Researcher: The target is the KOW domain-containing protein from Clostridia. Residues are numbered sequentially along each chain.

Target: MLRRGTVVVSLKGHDQGTLMCVLGVNEKAVLVCDGRERKLSKPKSKNPKHIRPLDRYLSEEQLRTDKQIRKALKLIAEE

Starting antibody, heavy and light variable domains: VH: QVQLVQSGSEVKKPGASVKVSCKASGYTFTDYVLSWVRQAPGQGLEWMGWIVVDNGVTKYGNNLQGRVTVTTDTSTATAYMEVRSLTSDDTAVYYCARLASSTFTLSLDVWGQGTLVTVSS VL: DVVMTQSPLSLPVTLGQPASISCRSSQSRLPPNVLVSRNWFQQRPGQSPRRLIYKISNRASGVPDRFSGSGSGTTFTLKISRVEAEDVGIYYCMQQRVSQSTFGQGTKVEIK

Backbone model:
Amino acid sequence: MLRRGTVVVSLKGHDQGTLMCVLGVNEKAVLVCDGRERKLSKPKSKNPKHIRPLDRYLSEEQLRTDKQIRKALKLIAEE
Amino acid sequence: QVQLVQSGSEVKKPGASVKVSCKASGYTFTDYVLSWVRQAPGQGLEWMGWIVVDNGVTKYGNNLQGRVTVTTDTSTATAYMEVRSLTSDDTAVYYCARLASSTFTLSLDVWGQGTLVTVSS
Amino acid sequence: DVVMTQSPLSLPVTLGQPASISCRSSQSRLPPNVLVSRNWFQQRPGQSPRRLIYKISNRASGVPDRFSGSGSGTTFTLKISRVEAEDVGIYYCMQQRVSQSTFGQGTKVEIK
């Protein structure tokens, strides 16, 4: 369910209601970014309880740059 | 048959609390978000809050000033909404409604029948 | 907080004629990745609300094709191509976000 490229929505915190994409998953945390406040170079660790996957995925091409991530997430948010 | 069945009408005095139940059937209760919406007589719809059933995360409307608590009992597939410190302004029909998915991309697709709460002074 | 403004608030319509209801969201300065869903509900006299349109233009299951939705930006519209007697009731727009769900004031549709 959660993997690199998964699009998630935040349920809690300053970023509540925003879309982000997953960069990596380990046993205790999900690393996310949005290409805006949480850039590829400095992703945020999120509690899995505070996010929900949308069953949408970014390709590795879309994950290459913050700009590509912002464009992809904007399109999904407006659907 | 997806259904949300609510508890019966109630009459309360100012200062009391009310707890309305909402029993779900015909679907996997823990896969969804439940919202509570109220409607004062002759007035429009006002959102009160939601709960993500599988993990208990909640959000409440600002207009309720911390007086509302939403909970669930997954063993009975029942959601509860409590309003404390009632005033006459809380007289309304209270609805539970299911968000069509846990992702907030879809809207309220199934509504309970409503519960009239009358606060008489 | 978001305000959803419906127009008109009262809509007397001749049977068989078209009806149109608009809704405007007050909030236009969201970050571009905020998830927003825009919807229409019908409440017939004495009944619970019923979903008509979700995500601006998608009809819910069981909703007749005389109902349609459209919109862009902060404005979206519900249209009934030919009003029938069963369409009497109050219609609400709604904007769904994680942070809040906001309903419009309602539009009362009546047969004149």
């Amino acid at each position: 369910m959660l993997r690199r490229g998964t699009v998630v929505v935040s349920l809690k915190g300053h970023d509540q209601g925003t879309l982000m994409c997953v960069l990596g998953v380990n046993e205790k945390a999900v690393l996310v970014c949005d290409g805006r406040e949480r850039k590829l170079s400095k992703p945020k660790s999120k509690n899995p309880k505070h996010i929900r996957p949308l069953d949408r995925y970014l390709s590795e091409e879309q994950l290459r740059t913050d700009k590509q991530i912002r464009k992809a997430l904007k399109l999904i948010a407006e659907e | 048959q997806v259904q949300l069945v609510q508890s019966g009408s109630e009459v309360k005095k100012p200062g009391a609390s009310v707890k309305v139940s909402c029993k779900a059937s015909g679907y996997t209760f823990t896969d969804y978000v439940l919202s509570w919406v109220r409607q004062a007589p002759g007035q429009g719809l006002e959102w009160m809050g939601w709960i993500v059933v599988d993990n208990g995360v909640t959000k409440y409307g600002n207009n309720l000033q911390g007086r509302v608590t939403v909970t669930t009992d997954t063993s009975t597939a029942t959601a509860y909404m409590e309003v404390r410190s009632l005033t006459s302004d809380d007289t309304a029909v209270y609805y539970c409604a299911r968000l069509a998915s846990s992702t907030f991309t879809l809207s309220l697709d199934v509504w309970g029948q409503g519960t009239l709460v009358t606060v008489s002074s | 907080d978001v305000v959803m403004t419906q127009s008109p608030l009262s809509l007397p319509v001749t049977l068989g004629q078209p009806a149109s209801i608009s809704c405007r969201s007050s909030q236009s300065r969201l970050p571009p990745n905020v998830l927003v869903s825009r919807n229409w509900f019908q409440q017939r006299p004495g009944q619970s609300p019923r979903r008509l349109i979700y995500k601006i233009s998608n009809r819910a299951s069981g909703v007749p094709d005389r109902f349609s939705g459209s919109g862009s930006g902060t404005t979206f519209t519900l249209k009934i191509s030919r009003v029938e007697a069963e369409d009497v009731g109050i219609y609400y727009c709604m904007q769904q976000r994680v942070s809040q769900s906001t309903f419009g004031q309602g539009t009362k549709v009546e047969i004149k």

Modeller: Every structure and every effect on binding here is presumably a reasonable guess from a structure prediction model, not a measurement.

Researcher: The first mutant combines V to R at heavy position 57 (CDR-H2), S to A at heavy 102 (CDR-H3) and V to I at light 98 (CDR-L3). What happens?

Modeller: It is expected to be a much weaker binder, so the starting antibody remains the best design so far. There, light V98 packs against target L11, Q16 and G17, while heavy V57 and S102 make only light contact. The mutant has no clearly predicted placement, so its contacts can't be read. R57 would bring positive charge near target K49, a plausible problem, but the three mutations can't be separated.

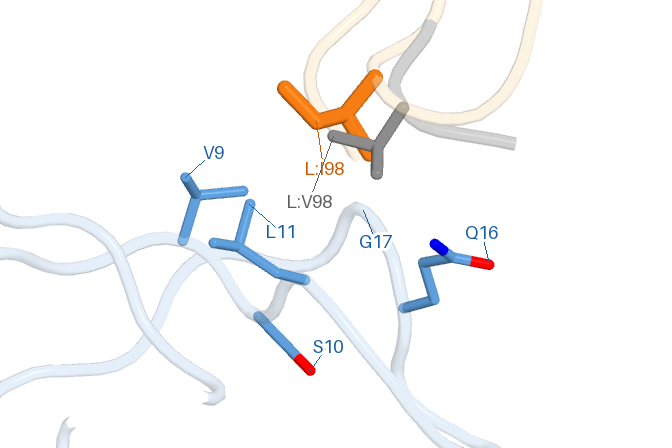
Light V to I at position 98 beside target V9, S10, L11, Q16 and G17, with the old side chain gray, the new one orange and the target blue. Only one of the repeated predictions is pictured each time, with dashes for its possible hydrogen bonds; only those that persist from model to model count as bonds in the text.

Researcher: Next, D to Q at heavy position 54, in CDR-H2, alone.

Modeller: This mutation is predicted to destabilize the complex, and it is not kept. D54 forms a salt bridge with target R52; Q54 only grazes that residue. The likely reason is charge: Q is polar but neutral, so it can't replace the salt bridge. Heavy T105 also loses its packing on target L54, and a new H-bond from the light K55 side chain to the backbone of E79 doesn't make up for it.

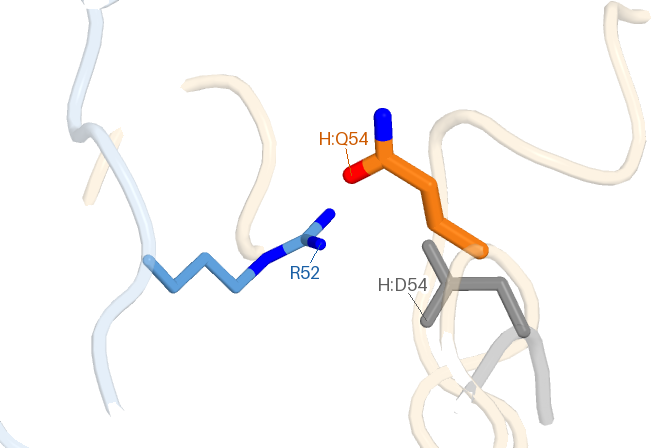
Heavy D to Q at position 54, with target R52.

Researcher: V to W at heavy position 57, also alone?

Modeller: A weaker binder is expected, and the best design so far stands. W57 gains local contact, packing on target L11, K12 and H50 where V57 merely brushed L11, K49 and H50. Elsewhere, heavy T103 and T105 both lose L54, and light V98 loses Q16. Perhaps the bulky ring gains its own contacts at the expense of its neighbors'.

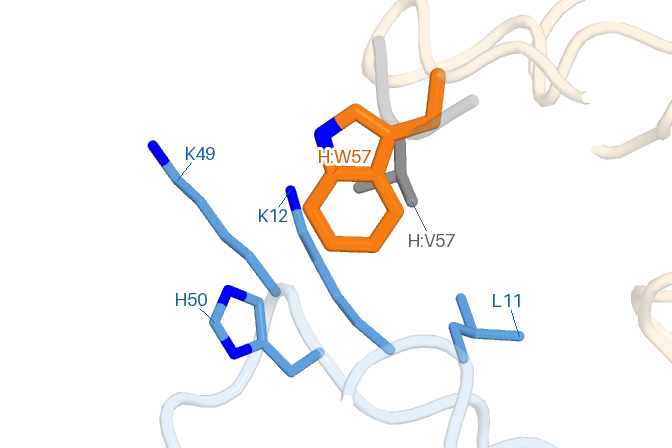
Heavy V to W at position 57, near target L11, K12, K49 and H50.

Researcher: Back to heavy position 54, this time D to Y.

Modeller: The complex is predicted to be strongly destabilized, so D54 stays. Y is large, aromatic and uncharged, and cannot form the salt bridge D54 makes with target R52. That loss probably matters, though the model settles on no clear placement that would show what Y54 does instead.

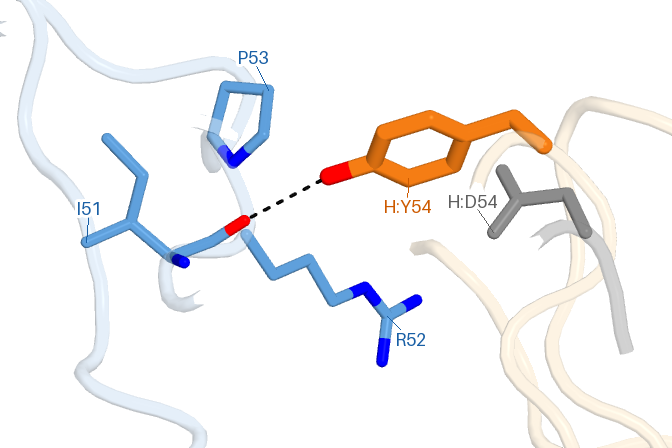
Heavy D to Y at position 54, with target I51, R52 and P53.

Researcher: Three mutations together: F to E at heavy 104 (CDR-H3), and N to P at light 33 and V to T at light 34, both in CDR-L1.

Modeller: Much weaker binding is expected, and none of the three is carried forward. Before the change, F104 packs on target L11, light V34 lightly touches G17, T18 and A77, and light N33 bonds to L19 twice: backbone to backbone, and from its side chain to the L19 backbone. No reliable placement emerges for the mutant. E104 would put a charge where a greasy ring met a greasy residue, which may contribute, but blame can't be divided.

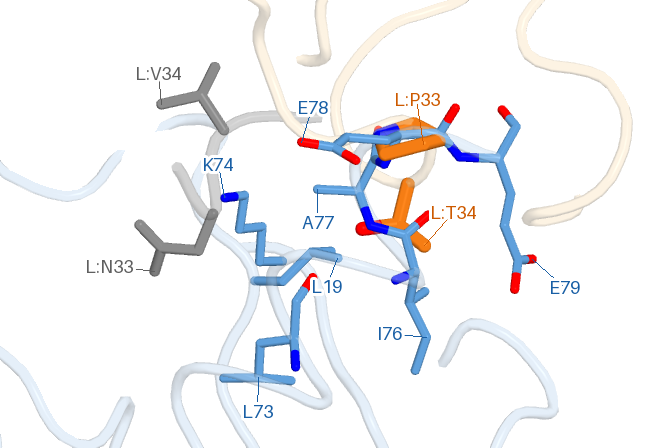
Light N to P at position 33 and V to T at position 34, laid onto the earlier design's pose, with target L19, L73, K74, I76, A77, E78 and E79.

Researcher: And D to E at heavy 54 with N to L at light 33 and V to P at light 36, the last two in CDR-L1?

Modeller: Again the mutant is predicted to bind far more weakly, leaving the best design so far unchanged. E54 keeps the negative charge that D54 uses against target R52. L33, however, lacks the polar group with which N33 reaches the L19 backbone, a likely weakness. Light V36 had only slight contact with A77. With no clear pose, the effect of E54 itself remains unknown.

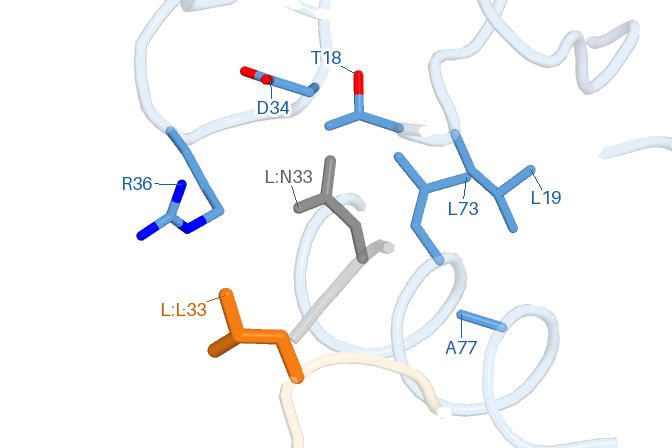
Light N to L at position 33, laid onto the earlier design's pose, with target T18, L19, D34, R36, L73 and A77.

Researcher: Now a single mutation, T to W at heavy position 103, in CDR-H3.

Modeller: Predicted binding is essentially unchanged, and the mutation is not adopted. T103 packs on target L54, whereas W103 reaches V9, L11 and R52. Heavy F104 swaps L11 for I76 and E79, T105 loses L54, and light V98 loses Q16. The larger ring's gains seem to be offset by these losses.

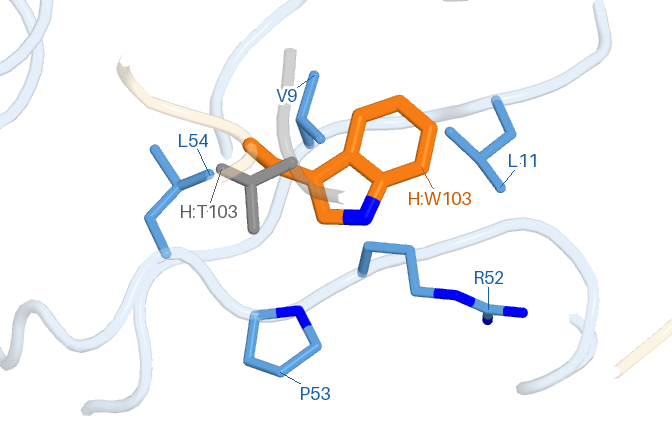
Heavy T to W at position 103, with target V9, L11, R52, P53 and L54.

Researcher: One residue earlier, S to P at heavy position 102.

Modeller: This one is expected to be a stronger binder, and it becomes the best design so far. S102 scarcely contacts target R52; P102 makes an H-bond to it through its own backbone. P is stiffer than S, which may help hold the loop in place. The light K55 side chain also gains an H-bond to the backbone of E79.

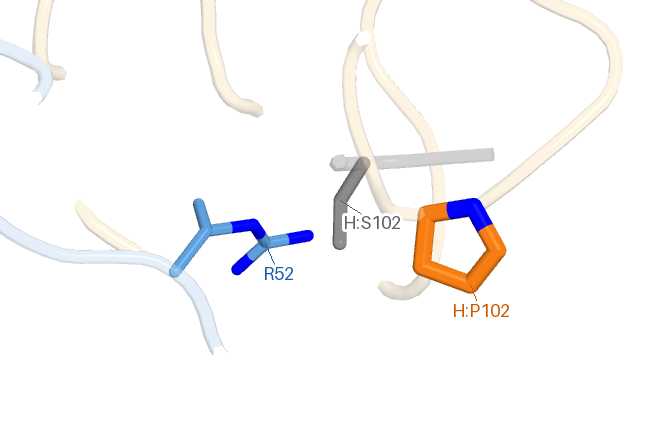
Heavy S to P at position 102, with target R52.

Researcher: On top of P102, try T to R at heavy 58 (CDR-H2), F to E at heavy 104 and N to M at light 33.

Modeller: The mutant is predicted to destabilize the complex severely, so P102 goes forward without these changes. They affect heavy T58, which lightly touches target K12, F104 on L11, and light N33 with its paired H-bonds to L19. R58 would bring positive charge towards K12, and M33 can't replace N33's polar side chain. Either could hurt, but no clear pose shows which does.

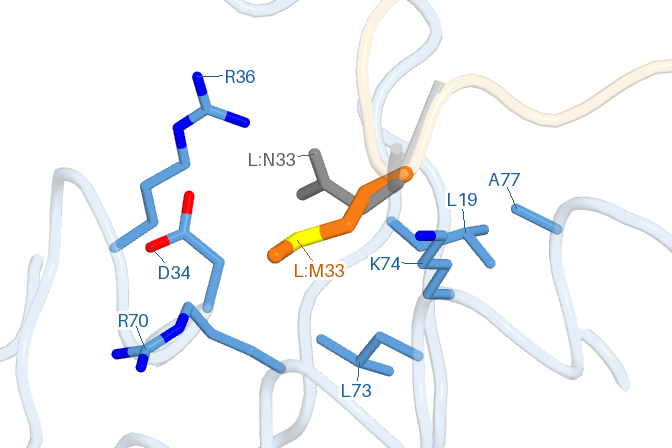
Light N to M at position 33, with target L19, D34, R36, R70, L73, K74 and A77.

Researcher: F to N at heavy 104, L to N at light 35 (CDR-L1) and V to L at light 98?

Modeller: Far weaker binding is expected, and all three are dropped. Each original residue packs on target L11 or its surroundings: F104 on L11, light L35 on V9 and L19, and light V98 on L11, Q16 and G17. L35 also has a backbone-to-backbone H-bond with G17. Two of the mutations put polar N in greasy contacts, a plausible cause, though the mutant's placement is unclear.

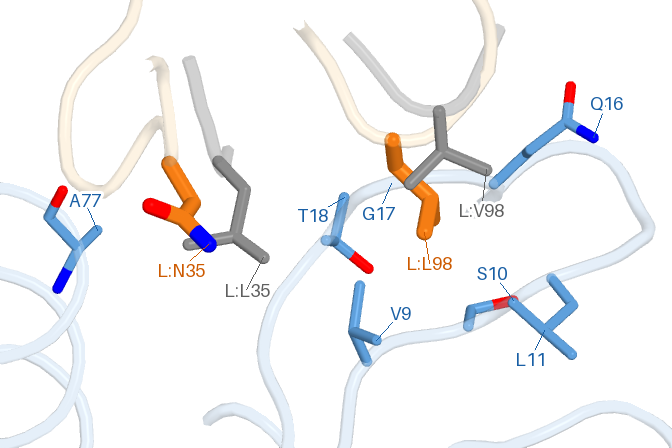
Light L to N at position 35 and V to L at position 98, laid onto the earlier design's pose, with target V9, S10, L11, Q16, G17, T18 and A77.

Researcher: Another trio: D to T at heavy 31 (CDR-H1), T to D at heavy 103 and A to S at light 60 (CDR-L2).

Modeller: Here the complex is predicted to be stabilized, and the mutant becomes the best design so far. Yet the contacts don't explain why. T31 keeps the backbone H-bond to target R52 that D31 made, D103 still packs on L54, and light position 60 has no steady contact either way. Heavy V52 even loses its packing on R52. The credit belongs to the set.

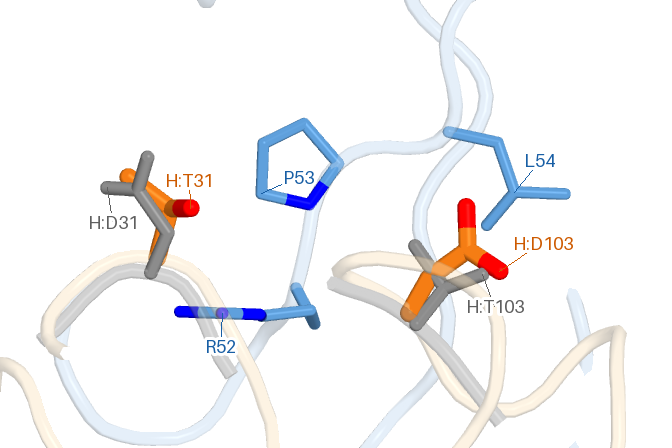
Heavy D to T at position 31 and T to D at position 103, with target R52, P53 and L54.

Researcher: From there, V to P at heavy 53 (CDR-H2), V to L at light 34 and N to K at light 58 (CDR-L2).

Modeller: A stronger binder is expected, and these three mutations are carried forward too. Light V34 only skimmed target G17, T18 and A77; the larger L34 packs firmly on G17, which may help. Neither heavy 53 nor light 58 has a steady target contact before or after, and heavy V57 loses its packing on K12. No single mutation can claim the gain.

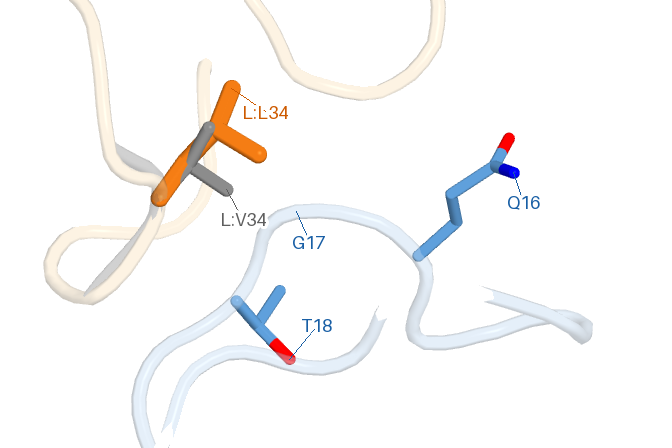
Light V to L at position 34, with target Q16, G17 and T18.

Researcher: T to Q at heavy 31, W to L at heavy 50 (CDR-H2) and V to Y at heavy 57?

Modeller: Predicted binding weakens, and the best design so far holds. Y57 gains an H-bond to target Q16, but Q31 loses the backbone H-bond to R52, L50 loses W50's packing on L11, and heavy N55 no longer packs on K49. Replacing a broad aromatic ring with the smaller L may explain part of this.

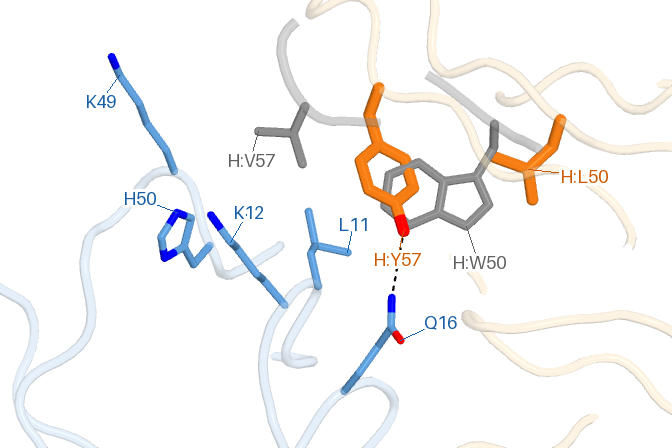
Heavy W to L at position 50 and V to Y at position 57, with target L11, K12, Q16, K49 and H50.

Researcher: N to V at light position 33, with nothing else changed.

Modeller: The mutant is expected to be a much weaker binder, so N33 remains. V33 keeps the backbone-to-backbone H-bond with target L19 and newly packs on L73. What disappears is the side-chain H-bond to the L19 backbone, since V has no polar group to make it. Light P32 also loses its packing on K74.

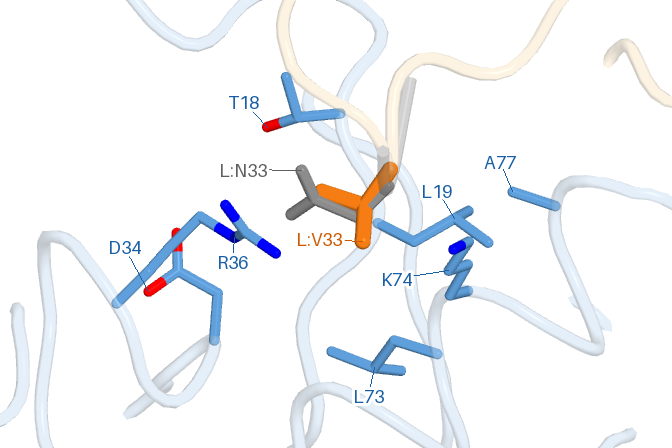
Light N to V at position 33, with target T18, L19, D34, R36, L73, K74 and A77.

Researcher: The same position again, N to E at light 33, joined by L to I at light 34 and light 35.

Modeller: Strong destabilization is predicted, and the trio is set aside. E33 keeps its backbone link to target L19 and gains a salt bridge with R36, but it loses the side-chain H-bond to L19 and lies near D34, whose like charge should repel it. I34 packs on T18 instead of G17, while I35 keeps all of L35's contacts. Heavy T105 and light S99 lose L54 and Q16, respectively.

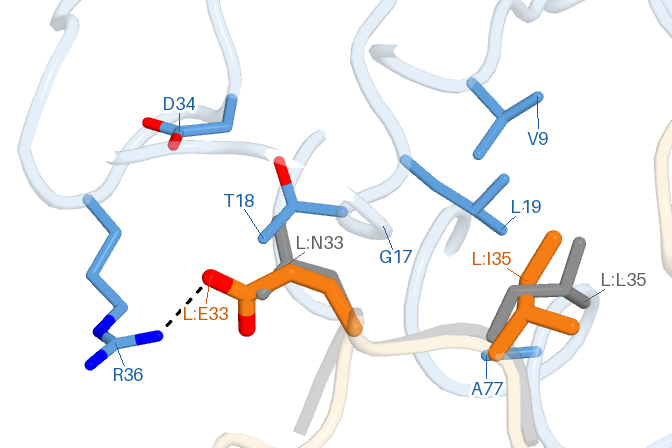
Light N to E at position 33 and L to I at position 35, with target V9, G17, T18, L19, D34, R36 and A77.

Researcher: What about three Y mutations: V57 on the heavy chain, L34 and V98 on the light?

Modeller: Much weaker binding is expected despite several new contacts, and none is kept. Y57 packs on target L11 and K12 and H-bonds to H50; Y34 still packs on G17. Y98, though, gives up Q16 and G17 for V9. Elsewhere, heavy P102 loses its H-bond to R52, D103 loses L54 and N55 loses K49. The added bulk may disturb the heavy chain's fit.

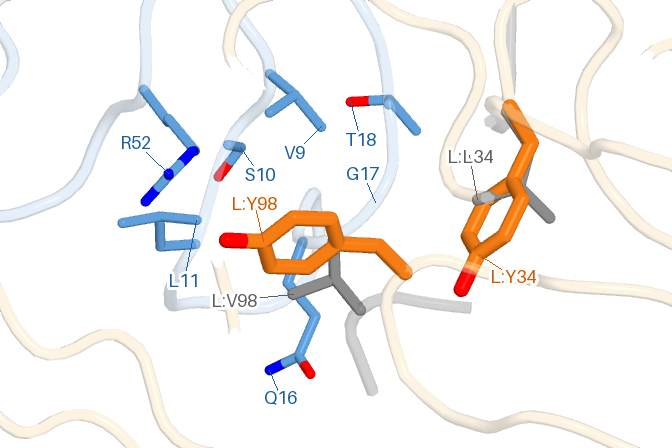
Light L to Y at position 34 and V to Y at position 98, with target V9, S10, L11, Q16, G17, T18 and R52.

Researcher: P back to S at heavy 102, with L to D at light 35 and S to T at light 99 (CDR-L3).

Modeller: The complex is predicted to be greatly destabilized, and the best design so far is unchanged. At stake are P102's backbone H-bond to target R52, light L35's packing on V9 and L19, and light S99's packing on Q16. A charged D35 is poorly suited to greasy V9 and L19, a likely factor. No clear pose emerges to confirm it.

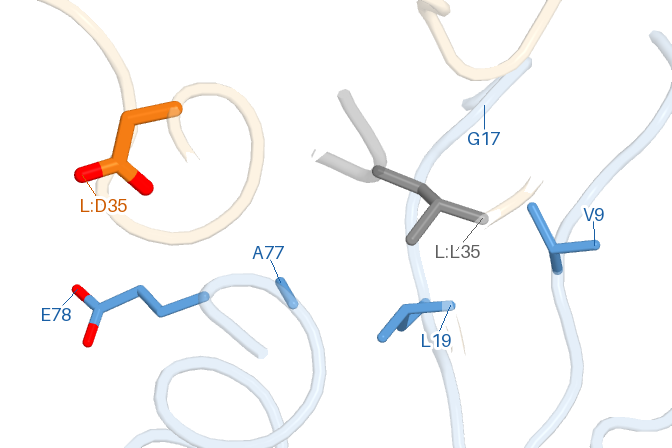
Light L to D at position 35, laid onto the earlier design's pose, with target V9, G17, L19, A77 and E78.

Researcher: And K to R at heavy 59 (CDR-H2), P to R at heavy 102 and V to I at light 98?

Modeller: This mutant too is expected to bind much more weakly, and it is rejected. R59 gains an H-bond to target Q16, but R102 has no steady contact where P102 held R52, possibly because two positive charges repel. Light I98 keeps L11 and G17 but loses Q16, and heavy F104 comes off L11.

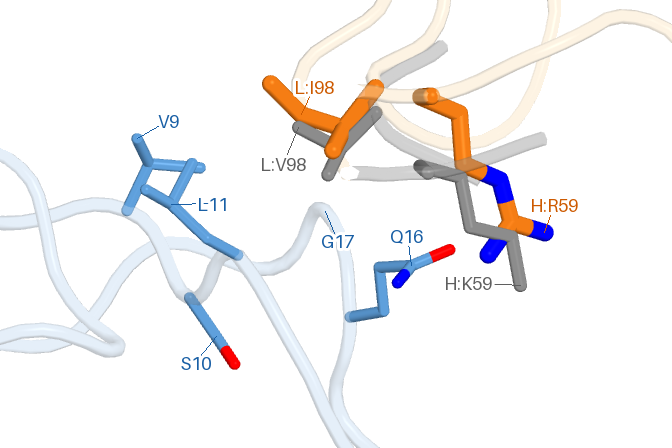
Heavy K to R at position 59 and light V to I at position 98, with target V9, S10, L11, Q16 and G17.

Researcher: Which design finishes best, and what does it contain?

Modeller: The one with T31, P53, P102 and D103 on the heavy chain and L34, K58 and S60 on the light. It is predicted to bind far more strongly than the starting antibody.

Final design: VH: QVQLVQSGSEVKKPGASVKVSCKASGYTFTTYVLSWVRQAPGQGLEWMGWIVPDNGVTKYGNNLQGRVTVTTDTSTATAYMEVRSLTSDDTAVYYCARLASPDFTLSLDVWGQGTLVTVSS VL: DVVMTQSPLSLPVTLGQPASISCRSSQSRLPPNLLVSRNWFQQRPGQSPRRLIYKISKRSSGVPDRFSGSGSGTTFTLKISRVEAEDVGIYYCMQQRVSQSTFGQGTKVEIK

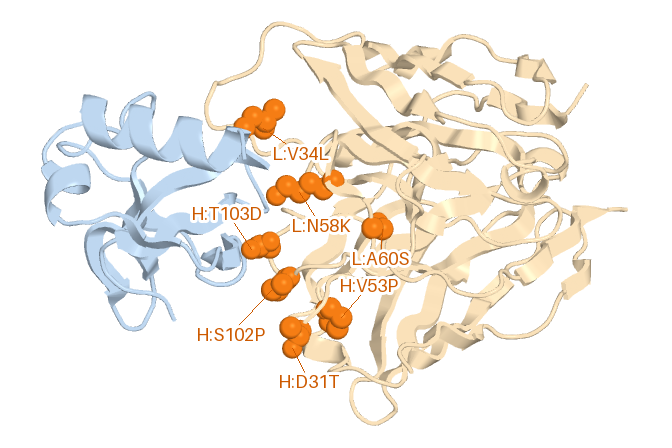
The whole final complex, target pale blue and antibody pale orange, with the side chains that differ from the start shown as orange spheres.

Researcher: What does this target want from a binder?

Modeller: The predictions favor an acid at heavy 54 to pair with target R52. Q and Y each weaken binding alone; E was tried only in company, so it remains unresolved. They also favor P at heavy 102, better than S when tested alone, with its backbone bonded to R52.

At light 33, they favor N, whose side chain and backbone both hold L19. V fails alone, and P, L, M and E all sit in losing groups.

Around target V9, L11, G17 and L19, greasy side chains look right: heavy W50 and F104, and light L34, L35 and V98. Polar or charged replacements at heavy 104 and light 35 appear only in losing mutants, but always in combination. At light 98, even greasy I and L sit in losing groups, so V is the cautious choice.

Heavy 57 seems to prefer modest size: W weakens binding alone, while Y and R lose in company. Heavy 103 is more forgiving, since W is neutral and D belongs to a winning trio.

What to avoid is losing the acid at heavy 54 or the N at light 33, and judging a bulky residue by its own new contacts while its neighbors lose theirs.